Target, the medium/long-chain acyl-CoA thioesterase YigI from Alphaproteobacteria: MTDLRSPEGLQAALDRSPFQHFLGIEVEHLDLEAPRIDFRLPFQPSLARQAGDDQLHGGVLASLIDIAGDYVLAVQLGYFVPTIDLRTDYLRPSRGTVRASAEIVRCGRSVGVADVTVFDGGDRKVAVGRCLYATRTP

Starting design, an 85-residue minibinder: MKKKVKEVIISVRVNVFNDEGGEIDVKEVKKILKKLEPEIKKDIEKLLKELEKNDAKIDKRTTKSIKVGNVVALAEVTVKEVDLE

The two are predicted to dock like this:
């Protein structure tokens, strides 16, 4: 059983999913008190907007945001929940490796809400998102 | 007149749901939205003032929530200066 309240357990969950493994998302820091999770997504050519480009595809950022929000809720809930709705705002081109910070806005009995901010290597915001998830147990 | 911009996006999202997972009546949605409308307008005005005063790109948002019984309304207002073209 995966321990969703440790960086190692969260990383194991990321590595177990084929799509999350493909993205190469890494847990960088976990603050259990907030809670907040900081992620790193190392640049890979397969994630580029176009061949030979160091700009990440916008869909990669949207995927990172969706996953990060789900994970921060999972820290609180002890299980993963499906996405209801995702809003992504792209602020600046993302070049190279990015980081994401996910925080809970609300963890209700039926709907959970997380905010995710994505930063470039210079700590500039490149994207933000608000994510809604179905938090009821199956 | 201090600041000029090419484009401003104002977004309002309101999610209305039963916090216990049940159904909600559309009449309840209308009622709770009426309570939120003045707050949403105030938030838009506040964020536009912040955009007007700042020379840096602004991505600001506000969050408000209200609950009546089991019905929750969660409102997000975002004001964004478009710079990515």
């Amino acid at each position: 059983m995966t321990d969703l309240r440790s960086p190692e357990g969260l990383q194991a969950a990321l590595d177990r999913s084929p799509f999350q493994h493909f993205l190469g998302i890494e847990v960088e820091h976990l603050d259990l008190e907030a809670p907040r999770i900081d992620f790193r997504l190392p640049f890979q050519p397969s994630l580029a907007r176009q061949a030979g480009d160091d700009q990440l595809h916008g869909g990669v950022l949207a995927s990172l945001i969706d996953i990060a929000g789900d994970y921060v809720l999972a820290v609180q809930l002890g299980y993963f929940v499906p996405t209801i709705d995702l809003r992504t705002d792209y602020l600046r081109p993302s070049r190279g490796t990015v980081r994401a910070s996910a925080e809970i806005v609300r963890c209700g009995r039926s709907v959970g809400v997380a905010d995710v901010t994505v930063f470039d290597g210079g700590d500039r915001k490149v994207a933000v998102g608000r994510c809604l998830y179905a938090t009821r147990t199956p | 007149m201090k600041k000029k911009v090419k484009e401003v996006i104002i977004s309002v999202r309101v999610n209305v749901f039963n916090d216990e997972g049940g159904e909600i009546d559309v009449k309840e949605v209308k009622k709770i939205l009426k309570k939120l409308e003045p707050e949403i307008k105030k938030d838009i005005e506040k964020l536009l003032k912040e955009l007007e005063k700042n020379d840096a790109k602004i991505d600001k948002r506000t969050t408000k929530s209200i609950k009546v019984g089991n019905v929750v309304a969660l409102a997000e207002v975002t004001v964004k200066e478009v710079d990515l073209e």

The site lay mostly on the target's β-strands. These carried acidic residues (Asp85, Asp89, Asp115), arginines (Arg87, Arg106, Arg130) and nonpolar side chains (Val111, Val113, Val128, Leu132), while the target's Leu91, Arg109 and Ser110 sat in adjoining loops. All structures and binding effects described here were computed, and none was measured. The starting design could not be placed on the target with confidence.

## Candidate 1: I58Y

The I58Y variant, mutated in the binder's second strand, was predicted to bind on par with the starting design. Neither the isoleucine nor the tyrosine version had a reliable binding mode, so there were no contacts to compare. The mutation was not kept.

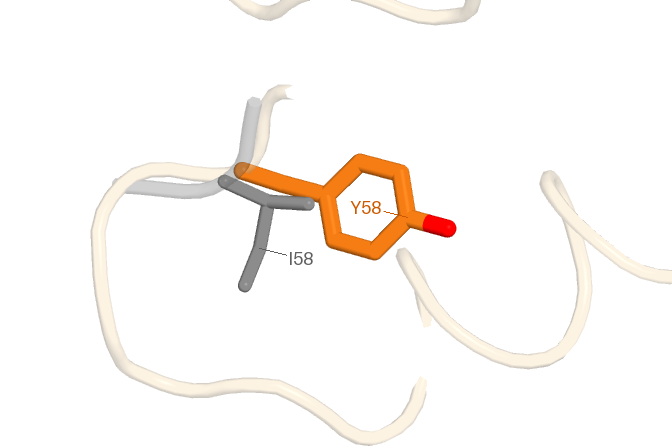
Close-up of I58Y with the old side chain gray and the new one orange; target residues, blue in these views, are too distant to appear here. In every panel, a dashed line is a polar contact in that particular model; some don't hold up in repeat predictions, and the text doesn't count them.

## Candidate 2: K80L

Variant K80L, in the binder's third strand, showed no change in predicted affinity. Trading a positive charge for a nonpolar side chain left the placement uncertain, and the starting design stood.

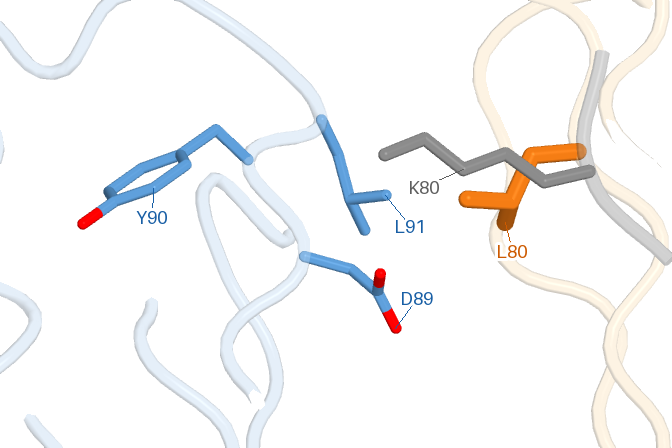
K80L beside the target's Asp89, Tyr90 and Leu91.

## Candidate 3: F17K

F17K, in the binder's first strand, was computed to be unfavorable and was dropped. Replacing an aromatic ring with a charged chain may have removed useful nonpolar surface, but no dependable pose was available to confirm this.

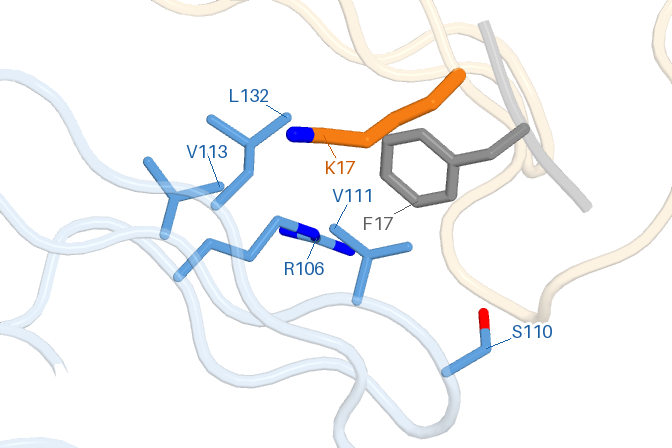
F17K with the target's Arg106, Ser110, Val111, Val113 and Leu132.

## Candidate 4: F17Y

After F17Y, the binder was expected to bind as before. Tyrosine retained the ring and added a hydroxyl, a milder change than lysine, but the complex remained ill defined and Phe17 stayed in the binder.

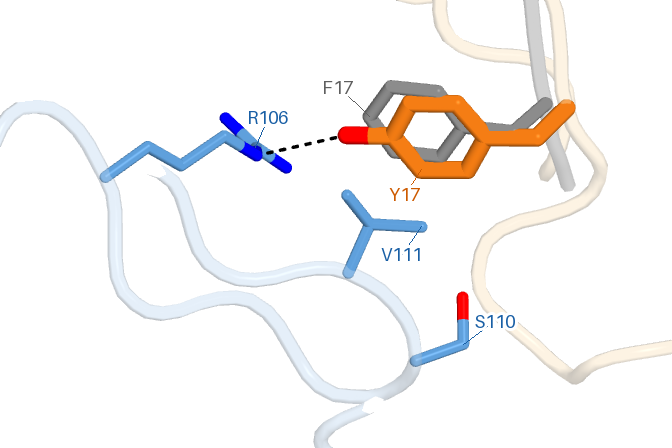
F17Y near the target's Arg106, Ser110 and Val111.

## Candidate 5: G21D and L84V

With G21D and L84V, both in binder loops, modelled binding was level with that of the starting design. An added carboxylate and a smaller nonpolar side chain did not settle the binder on the target, and neither was kept.

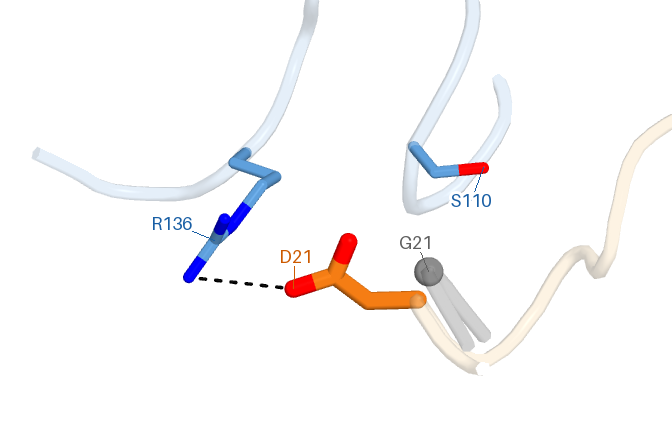
G21D with the target's Ser110 and Arg136.

## Candidate 6: F17I and D59E

The variant combining F17I with D59E, in the second strand, gave about the same predicted affinity. Binder position 17 remained hydrophobic and position 59 acidic. The pose was still unresolved, and the pair was set aside.

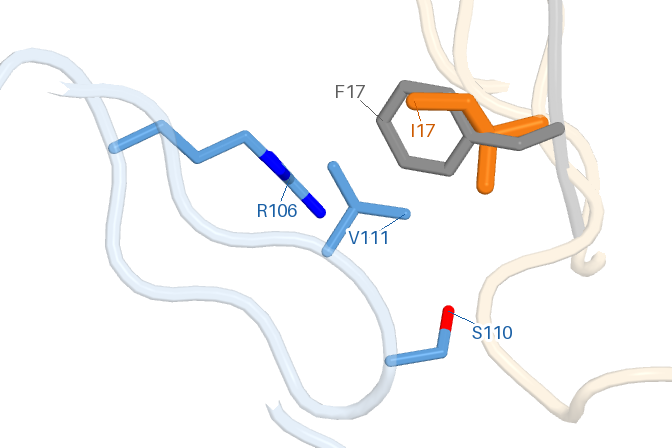
F17I alongside the target's Arg106, Ser110 and Val111.

## Candidate 7: F17V and L84F

F17V with L84F had no clear effect on computed binding, gave no trustworthy pose and was not retained. Binder position 17 had now tolerated tyrosine, isoleucine and valine but not lysine. This suggested a preference for uncharged, largely nonpolar side chains, although isoleucine and valine each came with another mutation.

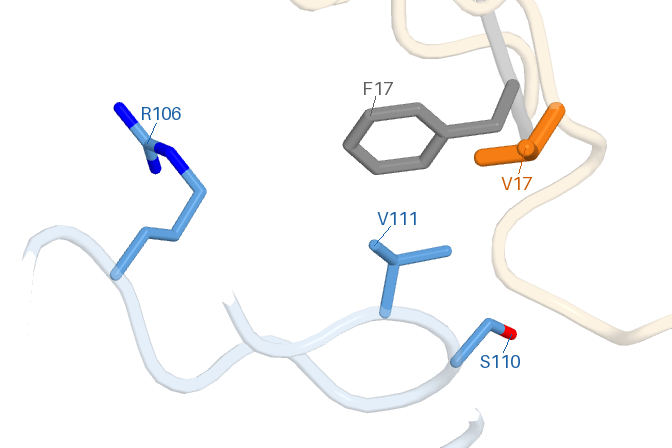
F17V next to the target's Arg106, Ser110 and Val111.

## Candidate 8: R61F and E76A

After R61F and E76A, in the second and third strands, the binder was predicted to bind much as before. Removing these opposite charges left its placement in doubt, and the starting sequence remained the best design so far.

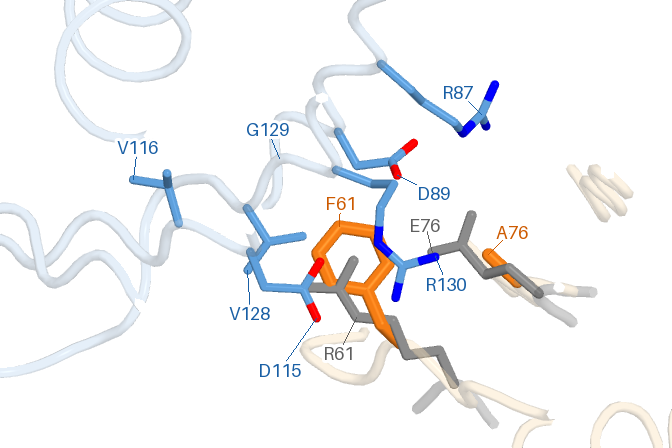
R61F and E76A among target residues including Arg87, Asp89, Asp115, Val128 and Arg130.

## Candidate 9: D59Y

The D59Y variant was predicted to bind more strongly than the starting design and became the best design so far. A confident pose emerged, in which the binder's Tyr59 hydrogen-bonded to the target's Asp89 and rested against that residue, Leu91 and Val128.

Aspartate here, like the glutamate tried earlier, would probably have been repelled by the target's Asp89. Tyrosine offered that carboxylate a hydrogen-bond donor and gave its nonpolar neighbours a ring to lie against.

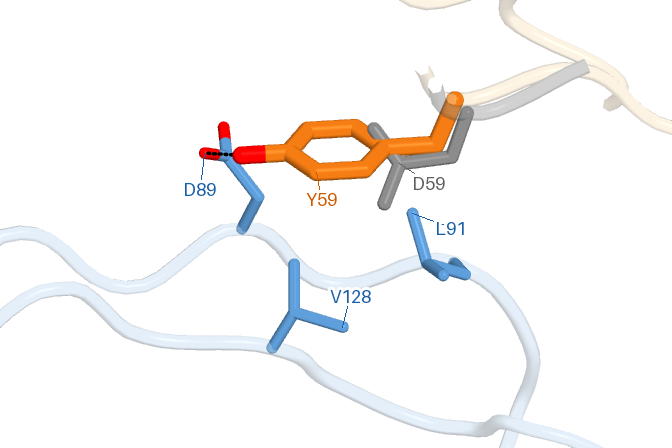
D59Y with the target's Asp89, Leu91 and Val128.

## Candidate 10: S11W and Y59W

The variant carrying S11W and Y59W showed no real change in predicted affinity and was not kept. The binder's Trp59 reproduced the tyrosine's contacts, including the hydrogen bond to the target's Asp89, so either aromatic donor seemed to fit.

In the binder's first strand, Trp11 leaned on the target's Arg87, where serine had made a hydrogen bond. The binder's Arg61 also came near that like-charged arginine, and its Lys80 lost contact with the target's Leu91. Gains and losses may have cancelled.

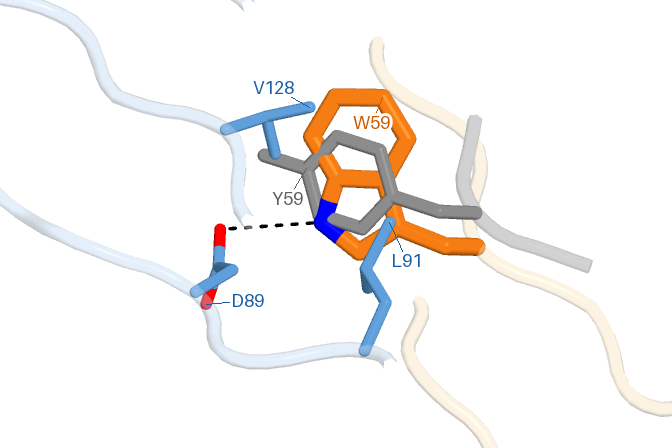
Y59W beside the target's Asp89, Leu91 and Val128.

## Candidate 11: I58Y and E76Y

I58Y together with E76Y was computed to be favorable, and both were carried forward. Binder position 58 had no persistent target contact before or after, while Tyr76 lay against the target's Arg130, as glutamate had.

The contacts shifted elsewhere. The binder's Arg61 lost its close approach to the target's like-charged Arg130, settled against the target's Asp115 and Val128, and hydrogen-bonded to the backbone of Gly129. The binder's Thr78 gave up a hydrogen bond to the target's Arg87, and its Lys80 came away from the target's Leu91. The gain may have come from this rearrangement. Neither mutation could be credited alone, since I58Y had been tried singly only before there was a reliable pose.

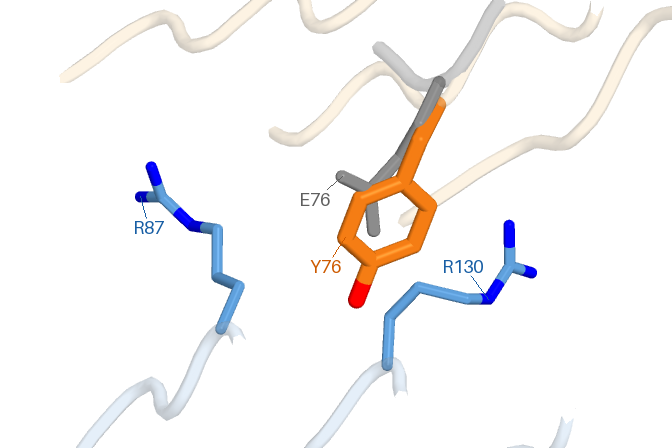
E76Y with the target's Arg87 and Arg130.

## Candidate 12: R61K and S65E

After R61K and S65E, both in the second strand, the binder was expected to bind more tightly, and the pair was kept. Its Lys61 preserved the salt bridge to the target's Asp115 and the packing against Val128, but lost the hydrogen bond to the target's Gly129 backbone. The binder's Glu65 formed a salt bridge with the target's Arg106, where serine had made no lasting contact. That new charge pair was a plausible source of the gain, though the mutations were not separated.

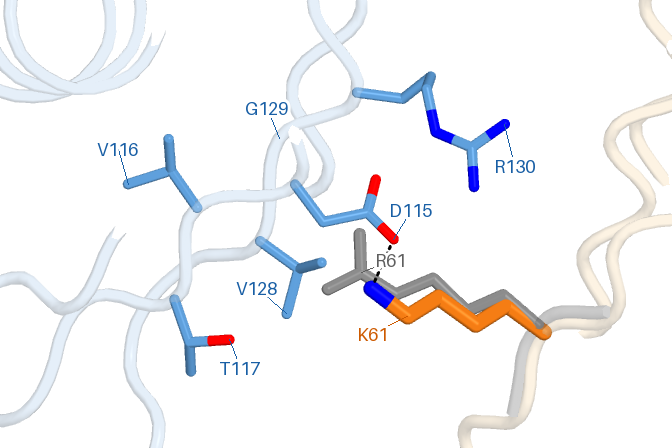
R61K among target residues including Asp115, Val128, Gly129 and Arg130.

## Candidate 13: G21D and I32V

With G21D and I32V, predicted binding was on par with that of the best design so far, and neither was adopted. The binder's Gly21 had made a backbone hydrogen bond to the target's Arg136, which aspartate replaced with packing and a salt bridge. Position 32, in the binder's first helix, had no steady part in the interface. One polar contact may simply have been exchanged for another of similar worth.

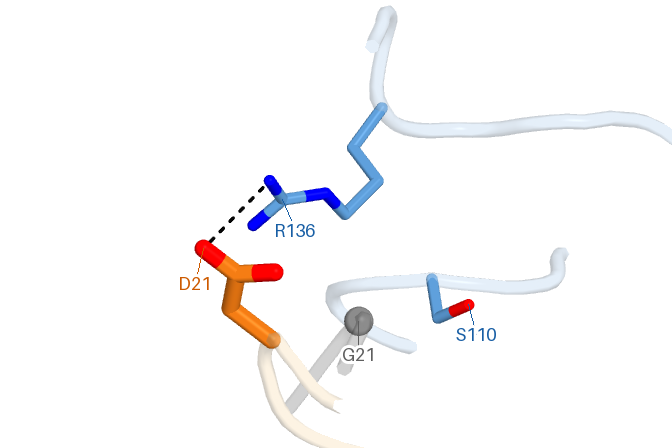
G21D near the target's Ser110 and Arg136.

## Candidate 14: K61F and K80H

The variant with K61F and K80H showed a large loss in predicted affinity and was discarded. The binder's Phe61 only grazed the target's Asp115, losing the salt bridge there and the packing against Val128. The binder's His80 still touched the target's Leu91 but no longer formed a salt bridge with Asp89.

Hydrogen bonds from the binder's Lys57 to the target's Leu91 backbone and from its Tyr59 to the target's Asp89 also disappeared, although its Tyr58 now reached Leu91. Removing the positive partners of both aspartates probably caused the loss, in unknown shares. Phenylalanine at position 61 had seemed harmless in candidate 8, perhaps because there was no settled interface to disrupt.

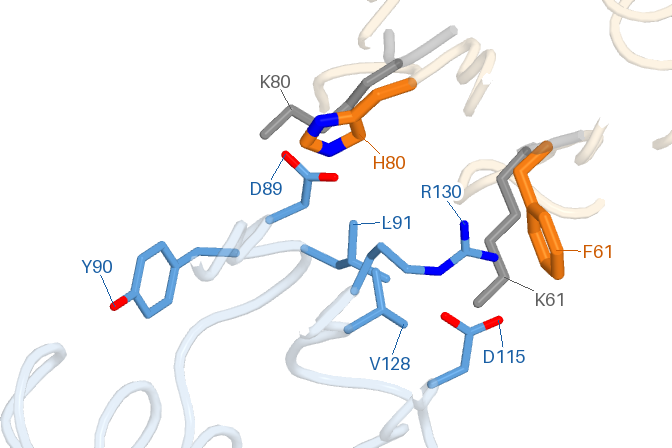
K61F and K80H with target residues including Asp89, Leu91, Asp115 and Val128.

## Candidate 15: R13Y

R13Y, in the first strand, was predicted to favor binding and was carried forward. The binder's Arg13 had formed a salt bridge with the target's Asp85, but at the price of sitting near the target's positive Arg87. Tyrosine hydrogen-bonded to the same aspartate and packed against the target's Asp85, Arg87 and Leu132. Relief from repulsion and broader packing apparently outweighed the lost salt bridge.

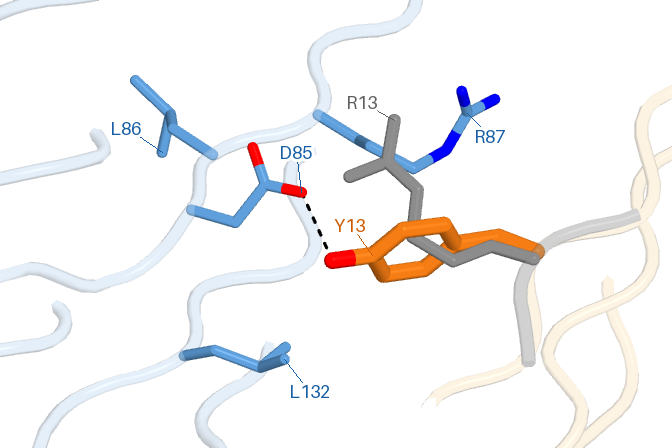
R13Y with the target's Asp85, Leu86, Arg87 and Leu132.

## Candidate 16: V72I and L74M

After V72I and L74M, in the third strand, modelled binding was tighter, and both were kept. The binder's Val72 had rested on the target's Arg106, which isoleucine only brushed. The binder's Leu74 had scarcely reached the target's Arg106 and Val113, whereas methionine packed against Val113. Its longer, flexible chain may have fitted that nonpolar spot better, but neither mutation was tested alone.

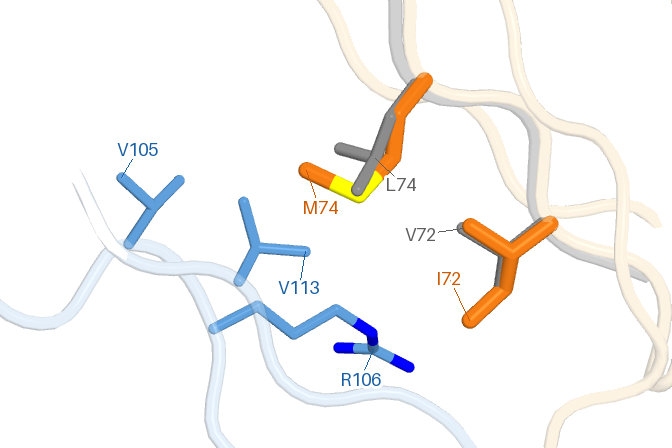
V72I and L74M beside the target's Val105, Arg106 and Val113.

## Candidate 17: K61M

The K61M variant was predicted to bind more weakly than the best design so far and was rejected. Lysine had paired with the target's Asp115 and lain against Val128, while methionine held no stable target contact. The binder's Tyr59 lost its hold on the target's Asp89, and its Lys57 lost the hydrogen bond to the target's Leu91 backbone, with the binder's Tyr58 engaging both target residues instead. Because methionine is close to lysine in size, this single mutation pointed to the charge as the important feature.

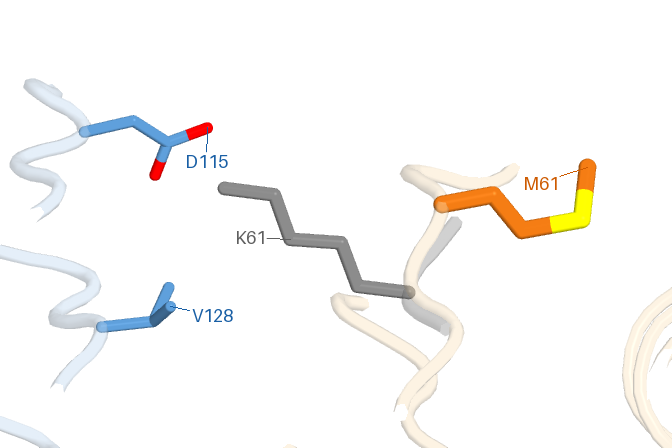
K61M with the target's Asp115 and Val128.

## Candidate 18: K57F

Variant K57F, in a binder loop, left predicted affinity about the same and was not kept. Lysine's hydrogen bond to the backbone of the target's Leu91 gave way to ring packing against that leucine, apparently an even trade.

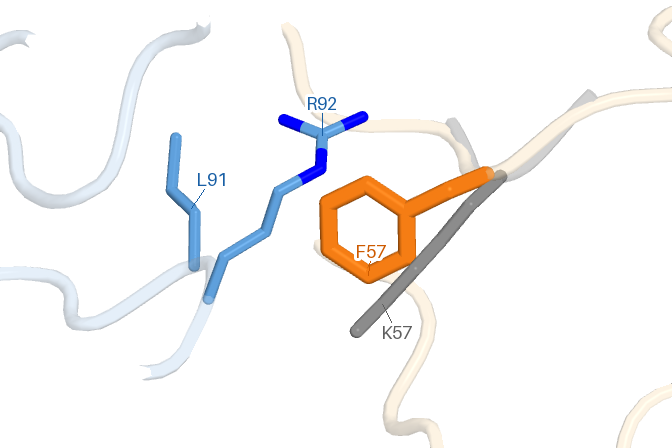
K57F near the target's Leu91 and Arg92.

## The resulting design

Candidate 16 was the best design overall: MKKKVKEVIISVYVNVFNDEGGEIDVKEVKKILKKLEPEIKKDIEKLLKELEKNDAKYYKKTTKEIKVGNVIAMAYVTVKEVDLE

It carried R13Y, I58Y, D59Y, R61K, S65E, V72I, L74M and E76Y. Its predicted binding was far better than that of the starting design, and its interface was modelled with confidence.

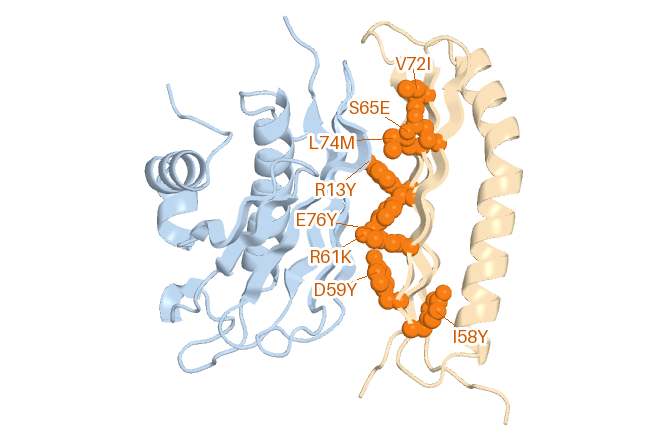
The whole final complex, with the target pale blue, the binder pale orange and the side chains that differ from the start shown as orange spheres.

## What this target wants from a binder

The predictions favored aromatic hydrogen-bond donors where a target aspartate bordered nonpolar surface: tyrosine at binder position 59, facing Asp89, and at position 13, facing Asp85. Tryptophan also appeared acceptable at 59. They favored a positive side chain at binder position 61 for the target's Asp115, and probably lysine at 80 for Asp89. Evidence from paired mutations supported the binder's Glu65, Met74 and Tyr76, opposite the target's Arg106, Val113 and Arg130 respectively.

Unchanged residues completed the modelled interface. The binder's Phe17 lay against the target's Arg106 and Val111, and its Asn15 against Leu132. Its Asp19 and Glu20 paired with the target's Arg106 and Arg109, its Ser11 and Thr63 hydrogen-bonded to the target's Arg87 and Arg130, and its Asn18 and Asp19 made backbone hydrogen bonds to the target's Ser110.

The predictions argued against an acid at binder position 59, arginine at 13, lysine at 17 and a nonpolar residue at 61. Overall, they favored charges matched to the neighbouring target residues as well as to the direct partner.